# Fitting a Small Helical Binder to an Acidic, Greasy Patch

## The target and its site

The target is pyridoxal 5'-phosphate synthase from the fungus Wallemia, an enzyme that makes the active form of vitamin B6. The chain used here may be only one domain of it.

Target sequence: MTTRIDINTHNQYNSPGVTRGDLKIDAIEQLTSWFEHAVKNGVPEPEAVNLSTVDSNGLPDSRVVLSKSINRLGVSFYTNYNSSKGKEISANPFGALTYHWRYPHSQNNDGETQRQVRLRGRIVKSPLLESREYFHSRSEESRLGAYASKQSSILKPHSENDDGRDTLQSRLKDAREKYKGDDIPLPEFWGGYILVPFQIEFWSGRPSRLHDRFLYSRPLEQLQLQLPKDAITPIEDVDRMADELVNHTWSIDRLSP

The binder is a designed protein of 63 residues, built from helices.

Starting binder sequence: MSRREKVRVASRLYRYVRNDRRISPDDRYEFYRLLLEFYEYLERGDDDKAERAFRRAVRVVRR

Backbone model:
Amino acid sequence: MTTRIDINTHNQYNSPGVTRGDLKIDAIEQLTSWFEHAVKNGVPEPEAVNLSTVDSNGLPDSRVVLSKSINRLGVSFYTNYNSSKGKEISANPFGALTYHWRYPHSQNNDGETQRQVRLRGRIVKSPLLESREYFHSRSEESRLGAYASKQSSILKPHSENDDGRDTLQSRLKDAREKYKGDDIPLPEFWGGYILVPFQIEFWSGRPSRLHDRFLYSRPLEQLQLQLPKDAITPIEDVDRMADELVNHTWSIDRLSP
Amino acid sequence: MSRREKVRVASRLYRYVRNDRRISPDDRYEFYRLLLEFYEYLERGDDDKAERAFRRAVRVVRR
């Protein structure tokens, strides 16, 4: 039995340099610029992002979600509100997102281009119409799957030869029969969140550990005064809330590698 | 018209209104409120109230 695994792989980085003069004044515009650059250059699944949450006991939790928009408030993603992440966000509406972008055709003897973007922020529940629009954009099977799935719950087996998979298939069949020939409505337990950042860090890997790191910051306390106290009630509208925020100015600092 | 088709039409109109900067903020927010009423009535099976809410929503953004 193996009690230890040593990981000896050493990748090199050789991204193009980033200077303060290259950066947008607004943090969300800068994120959008880097996201579009990742897409244009073939980064696989650039919308995949690690979401970090804190449970009611103060313990960290994390998983990959798919970001679905970068809007004037921040980054959106969709989930079951009764999942582990949904319950954690309801109890503590702070979170973090980490993008990791590897550029597939950039590898050479000098290294590969890699970027990271780290967001820290307050989470709000997306407007109901935006959650509804996204839900209806999904395939019928995906929408039925939302009803059959109780994300992060333990699936109980029907028999000794079933690890819980048959229960999931049975729930899917029931949902399909219930909504046969009609629209599948948005469940109350399913929808979007938006992480509204007070910090975004842009990281670009460079040789010899001399990475480019730039941190955008704005005051958290002032931002929070303009946001709902929790992430339970959907906000009314992204653009309206963005227009009402007084916390518009980002400070930008280069960080030590 | 089926509920599926009504939802598709409403979804298309929502995307158009959301992206149309010529629509005033007050009209846009009234449209959103009426569209939420449309969906609520549709899910309750009150097709008459759903249709009325939808027609009012269209009227708000065509003013």

What this document calls binding is a prediction by computer, and so are the structures; nothing here was measured.

The site centers on a target helix that offers the greasy L129 alongside charged and polar neighbors: E130, R132, E133 and H136. Beside it lie an acidic loop, D182 and D183, running on to P185 and L186, and a second helical stretch with I235, E236 and D239. The binder covers this with two helices. From helix 1, R3 forms a salt bridge with the target's D182, V7 rests against H136, and S11, Y14 and R15 gather around E133. From helix 2, Y32, L35, L36 and Y39 cover L129, while E43 pairs with R132.

Each step below mutates the template, meaning the best design so far.

## Around E133 and L129

The first step is R15H, in the middle of helix 1. Against the target, the R15H variant is predicted to perform worse than the template, which stays unchanged. R15 lies along the target's E133 and forms a salt bridge with it; H15 keeps no lasting contact. Histidine is shorter and often uncharged, so it is probably a poorer partner for an acid here.

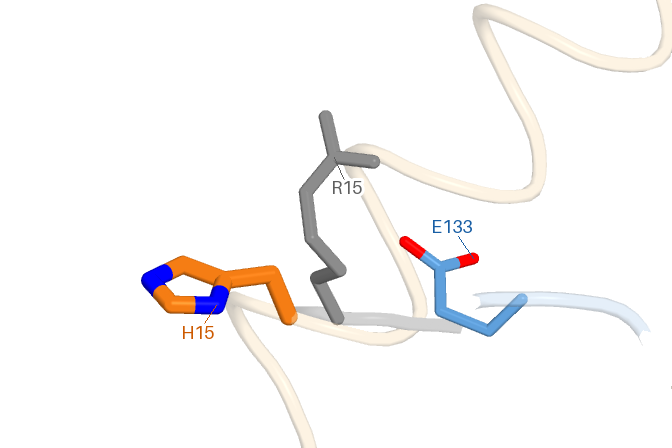
Close-up of R15H, with the old side chain in gray, the new one in orange and the target's E133 in blue. These views use one predicted model apiece and draw its polar contacts as dashes; the discussion ignores those that don't recur across predictions.

The next step, L35M, falls in helix 2, where L35 covers the target's L129. With L35M in place, predicted binding falls, and the template is kept. M35 still touches L129, and the binder's Y39 gains a hydrogen bond to E133, but R15 loses its salt bridge with that same residue. That lost charge pairing may account for the drop.

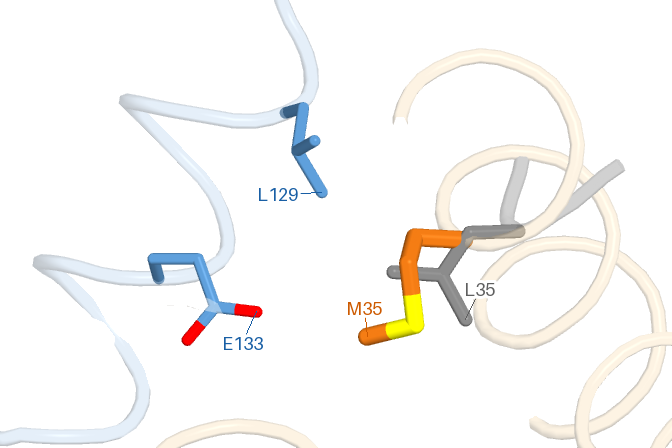
Close-up of L35M, with the target's L129 and E133.

Now two mutations come together: Y14H in helix 1 and R21H in the loop after it. Should the binder carry Y14H + R21H, its predicted affinity for the target will fall, so neither is carried forward. H14 still lies against L129 and E133 and adds a hydrogen bond to E133, while residue 21 touches nothing lasting before or after. The binder also shifts on the target, and R15 loses its hold on E133. Losing that salt bridge is a plausible cause, though the pair cannot be untangled.

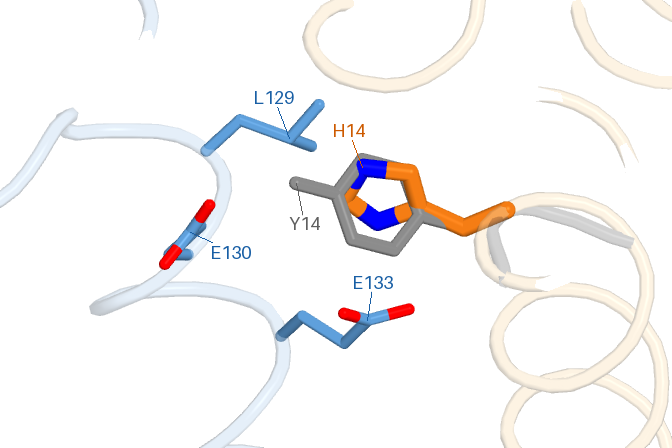
Close-up of Y14H, with the old binder laid onto the new pose and the target's L129, E130 and E133.

Another pair follows: R3N, near the start of helix 1, and Y39Q, in helix 2. The interface with the target after R3N + Y39Q is predicted to be far less stable, and the template stands. Before the change, R3 pairs with the acidic D182 and Y39 spreads over L129 and R132. Afterwards the model finds no dependable way to dock the binder, so no new contacts can be read. Together the mutations remove a positive charge facing an acid and an aromatic ring facing a greasy residue, which may be why, but their shares are unknown.

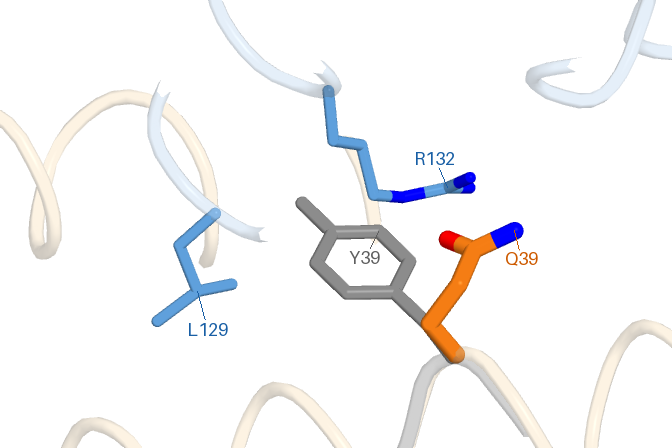
Close-up of Y39Q, with the variant laid onto the earlier design's pose and the target's L129 and R132.

## H136, R132 and E133

The step R8N lies one residue after V7 in helix 1. The binder with R8N should, by prediction, bind the target more avidly than the template, and N8 is carried forward. R8 has no lasting contact with the target; N8 forms a hydrogen bond to H136. A small polar side chain seems to suit this spot beside a polar histidine better than a long charged one.

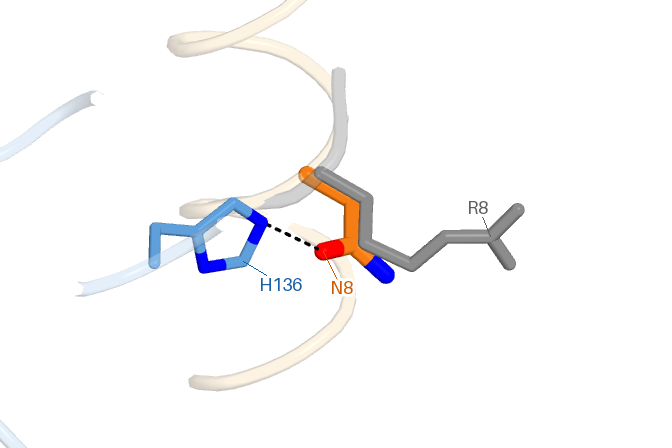
Close-up of R8N, with the target's H136.

On the new template, Y39F removes only the hydroxyl group from the ring in helix 2. The predicted outcome of Y39F for engagement of the target is a loss, and Y39 stays. Both Y39 and F39 lie against the target's L129 and R132, so the listed contacts do not explain the result. The missing hydroxyl, the sole chemical difference, may matter in this setting.

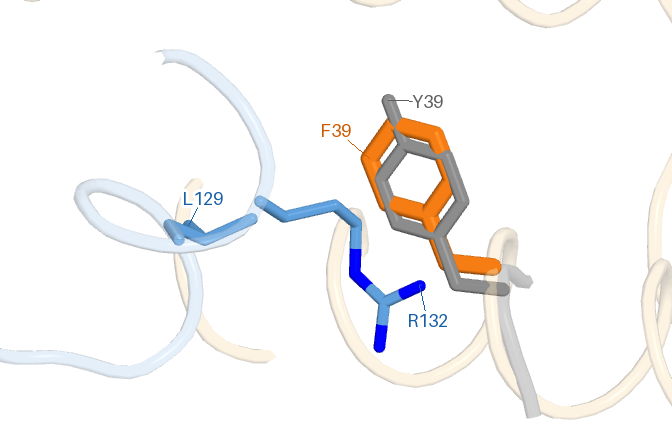
Close-up of Y39F, with the target's L129 and R132.

R15H returns, now joined by R56E in helix 3. Against the target, the R15H + R56E variant is predicted to perform worse than the template, which remains as it was. R15 again gives up its salt bridge with E133, and H15 only grazes that residue. Y39 gains a hydrogen bond to E133, evidently not enough to compensate. Residue 56 has no lasting target contact in either form, so the weaker charge pairing at position 15 is the likelier cause.

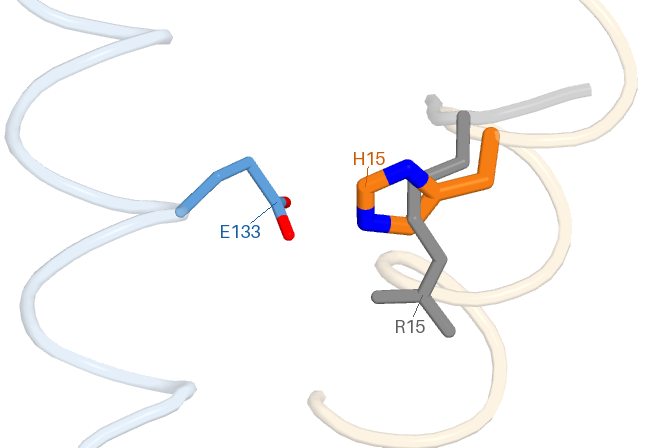
Close-up of R15H, with the target's E133.

## The start of helix 2 and its inner face

Y29D sits near the start of helix 2, where Y29 only brushes the target's E236 and R240. With Y29D in place, predicted binding stays about level, and the template is retained. D29 forms a salt bridge with R240, as opposite charges allow. The pose shifts too: R4 gains a salt bridge with D182 and a hydrogen bond to the backbone of H136, while R15 no longer lies against E133. Gains and losses may roughly cancel.

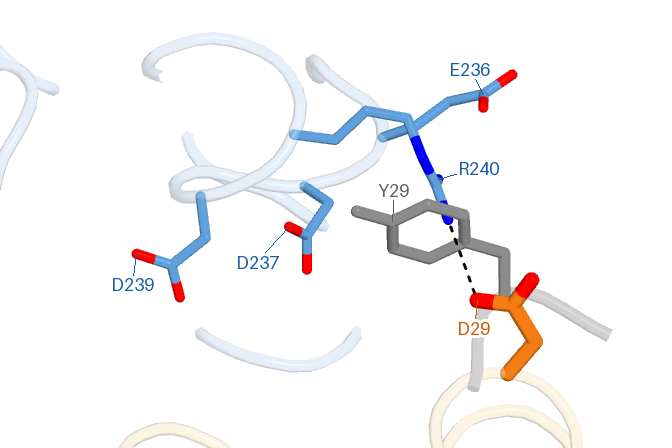
Close-up of Y29D, with the target's E236, D237, D239 and R240.

The next step joins P25R, at the beginning of helix 2, to L36M, farther along it. Should the binder carry P25R + L36M, its affinity for the target is predicted to fall, and neither mutation is kept. R25 gains a salt bridge with the target's D243, where P25 touches nothing lasting. M36 covers L128 and L129 just as L36 does. R15 loses its packing against E133, which may contribute, but the contacts give no clear reason.

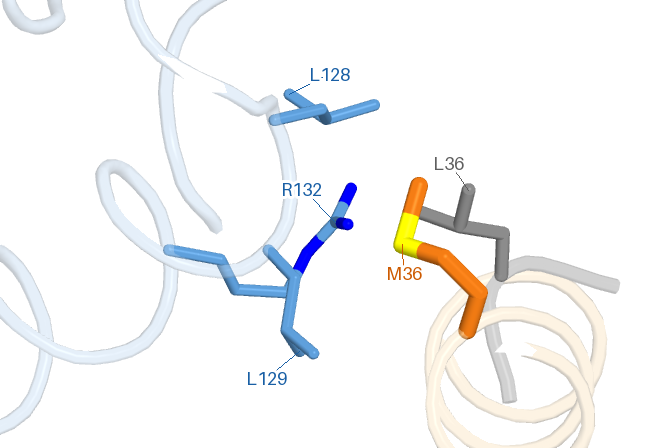
Close-up of L36M, with the target's L128, L129 and R132.

L36M is then tried alone. The interface with the target after L36M is predicted to be far less stable, so L36 stays. Again the contacts with L128 and L129 are the same before and after, and they do not explain so large a drop. Methionine is more flexible than leucine, which may make it a less settled neighbor for L129.

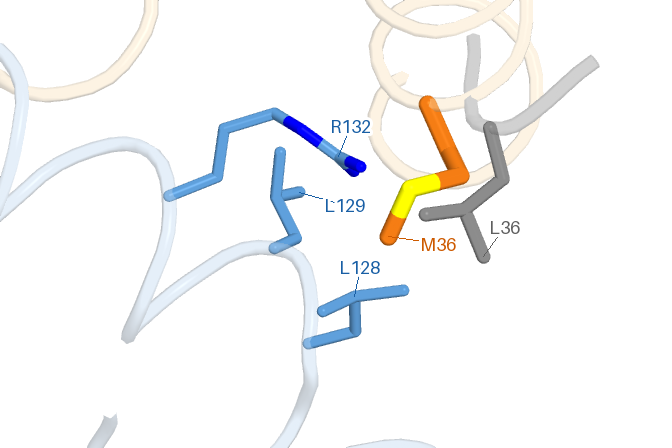
Close-up of L36M on its own, with the target's L128, L129 and R132.

R15Y puts an aromatic ring at the helix 1 position facing E133. The binder with R15Y should, by prediction, bind the target about as avidly as the template, which is not replaced. The salt bridge disappears, and Y15 only skims E133, Y134 and S137. Meanwhile the binder's Y39 gains packing and a hydrogen bond at E133, which may make up for the lost charge pairing.

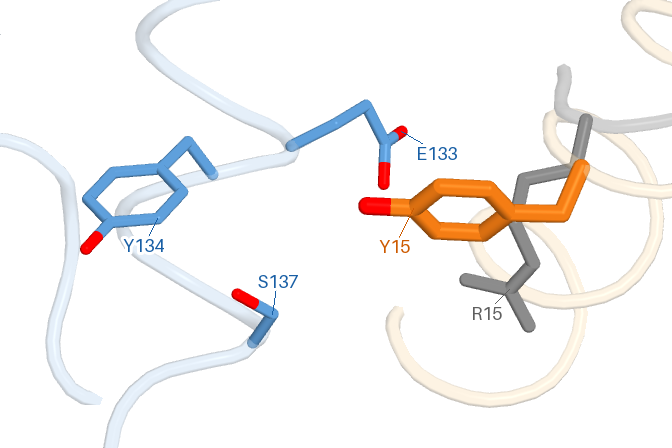
Close-up of R15Y, with the target's E133, Y134 and S137.

## The center, over L129

Two mutations arrive together on facing helices: Y14L in helix 1 and L36E in helix 2. The predicted outcome of Y14L + L36E for engagement of the target is an improvement, and both are carried forward. L14 still rests against L129 and E133, as Y14 did. E36 keeps its contact with L129 but gives up L128. The pose shifts, and R4 gains a salt bridge with D182 and a hydrogen bond to the backbone of H136. This extra pairing of opposite charges may help, but nothing shows which mutation deserves the credit.

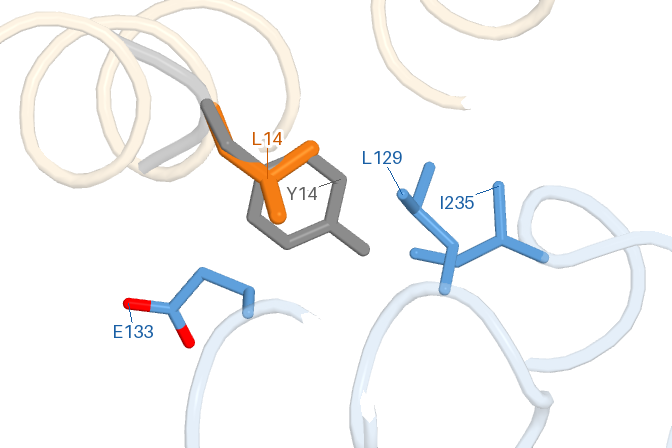
Close-up of Y14L, with the old binder laid onto the new pose and the target's L129, E133 and I235.

On this template, P25R and Y39F are combined. Against the target, the P25R + Y39F variant is predicted to perform about on par with the template, which stays. F39 keeps all of Y39's neighbors: L129, R132, E133 and H136. R25 makes no lasting contact, though R18 gains a salt bridge with D239 and Y32 a hydrogen bond to it. With the ring still in place, the hydroxyl seems to matter less here than it did earlier.

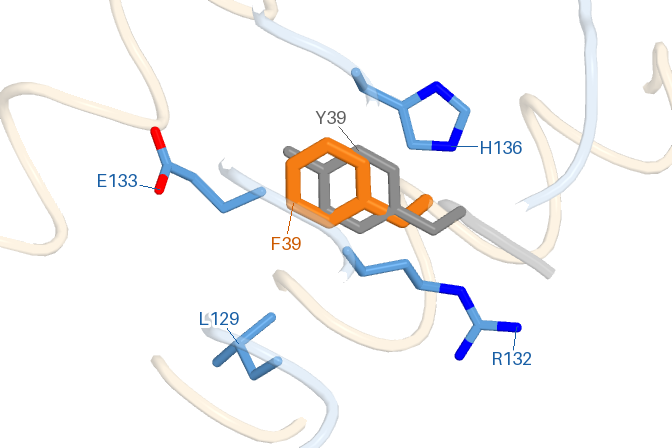
Close-up of Y39F in the newer template, with the target's L129, R132, E133 and H136.

P25R is next made alone. With P25R in place, predicted binding stays about level, and P25 is kept. Neither side chain has a lasting contact with the target. Elsewhere, Y29 comes to rest against E236 and E40 forms a salt bridge with R132, without a clear benefit. Position 25 probably lies too far out to matter much.

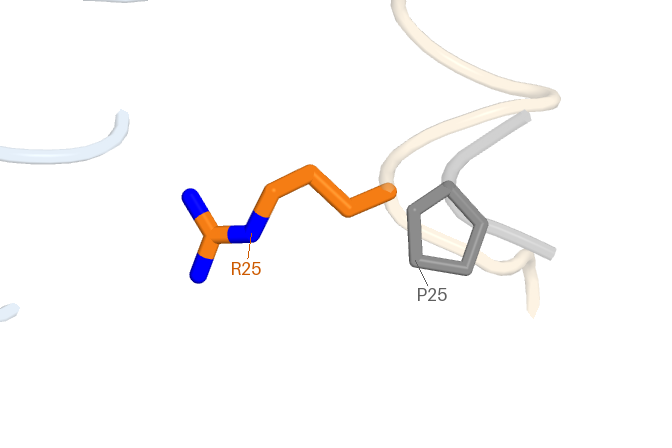
Close-up of P25R, where no target residue is close enough to be drawn.

## Along helix 1

R18D, toward the end of helix 1, is paired with Y29K, near the start of helix 2. Should the binder carry R18D + Y29K, its affinity for the target is predicted to fall sharply, and the template is unchanged. R18 lies against E130 and I235 and forms a salt bridge with E130, while Y29 only grazes E236. With both changed, no trustworthy docked arrangement emerges. An aspartate facing E130 would set like charges against each other, a likely problem, though Y29K cannot be cleared.

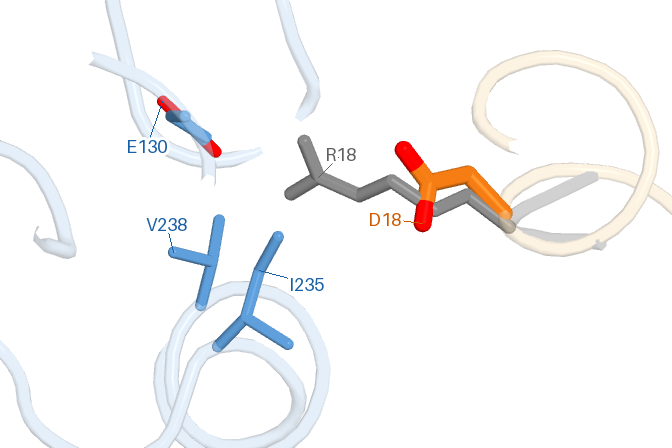
Close-up of R18D, with the variant laid onto the earlier design's pose and the target's E130, I235 and V238.

V7T and S11R sit one helical turn apart in helix 1. The interface with the target after V7T + S11R is predicted to be far less stable, and neither is kept. T7 still lies against H136. R11 trades the serine's hydrogen bond to E133 for a salt bridge and also reaches S137, while E36 loses its contact with L129. The local contacts look ample, so they do not explain the fall; the much bulkier side chain at position 11 may upset the fit.

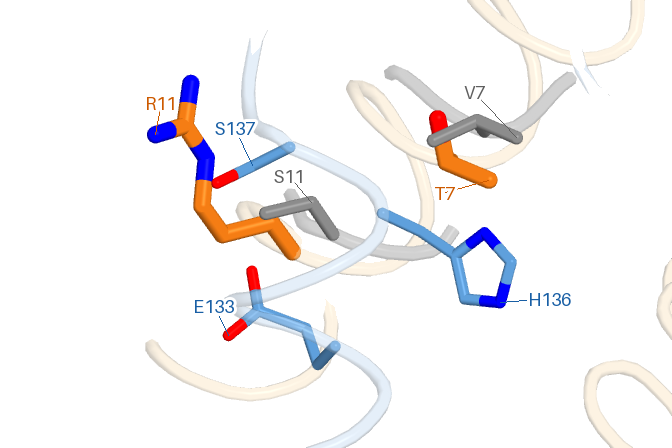
Close-up of S11R and V7T, with the target's E133, H136 and S137.

## The finished binder

The best design is therefore the start plus R8N, Y14L and L36E, and its binding is predicted to be far better than the starting design's.

Final binder sequence: MSRREKVNVASRLLRYVRNDRRISPDDRYEFYRLLEEFYEYLERGDDDKAERAFRRAVRVVRR

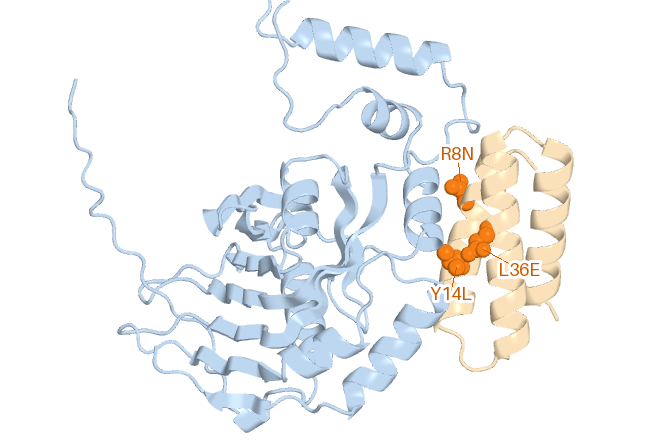
The whole final complex, with the target in pale blue, the binder in pale orange and the side chains that differ from the start as orange spheres.

## What this target wants from a binder

The predictions favor a binder that matches charge at the rim and keeps well-shaped side chains over L129. Arginines at 4, 15 and 18 face the acids D182, E133 and E130. At 15, histidine loses in both trials while tyrosine holds level; at 18, aspartate fails, but only alongside Y29K. R4 also sits near the target's R143, a like charge that remains a blemish.

Over L129, position 35 favors leucine over methionine. Position 36 disfavors methionine and accepts glutamate together with L14, a pairing whose credit stays shared. Position 39 favors an aromatic ring: phenylalanine costs binding in one template and not clearly in the other, while glutamine fails only in company with R3N.

Near H136, asparagine at 8 is the one gain traced to a single mutation. Keeping V7 and the small S11 looks prudent, since changing both is costly. E43, never varied, pairs with R132. Positions 25 and 29 seem more forgiving, as R25 and D29 each hold level alone.

What to avoid, then, is weakening the charge pairing at E133, placing an acid opposite E130, or adding bulk at 11 merely to collect contacts. Several variants keep or gain contacts and are still predicted to bind less well, so a longer contact list is no guarantee of a better binder.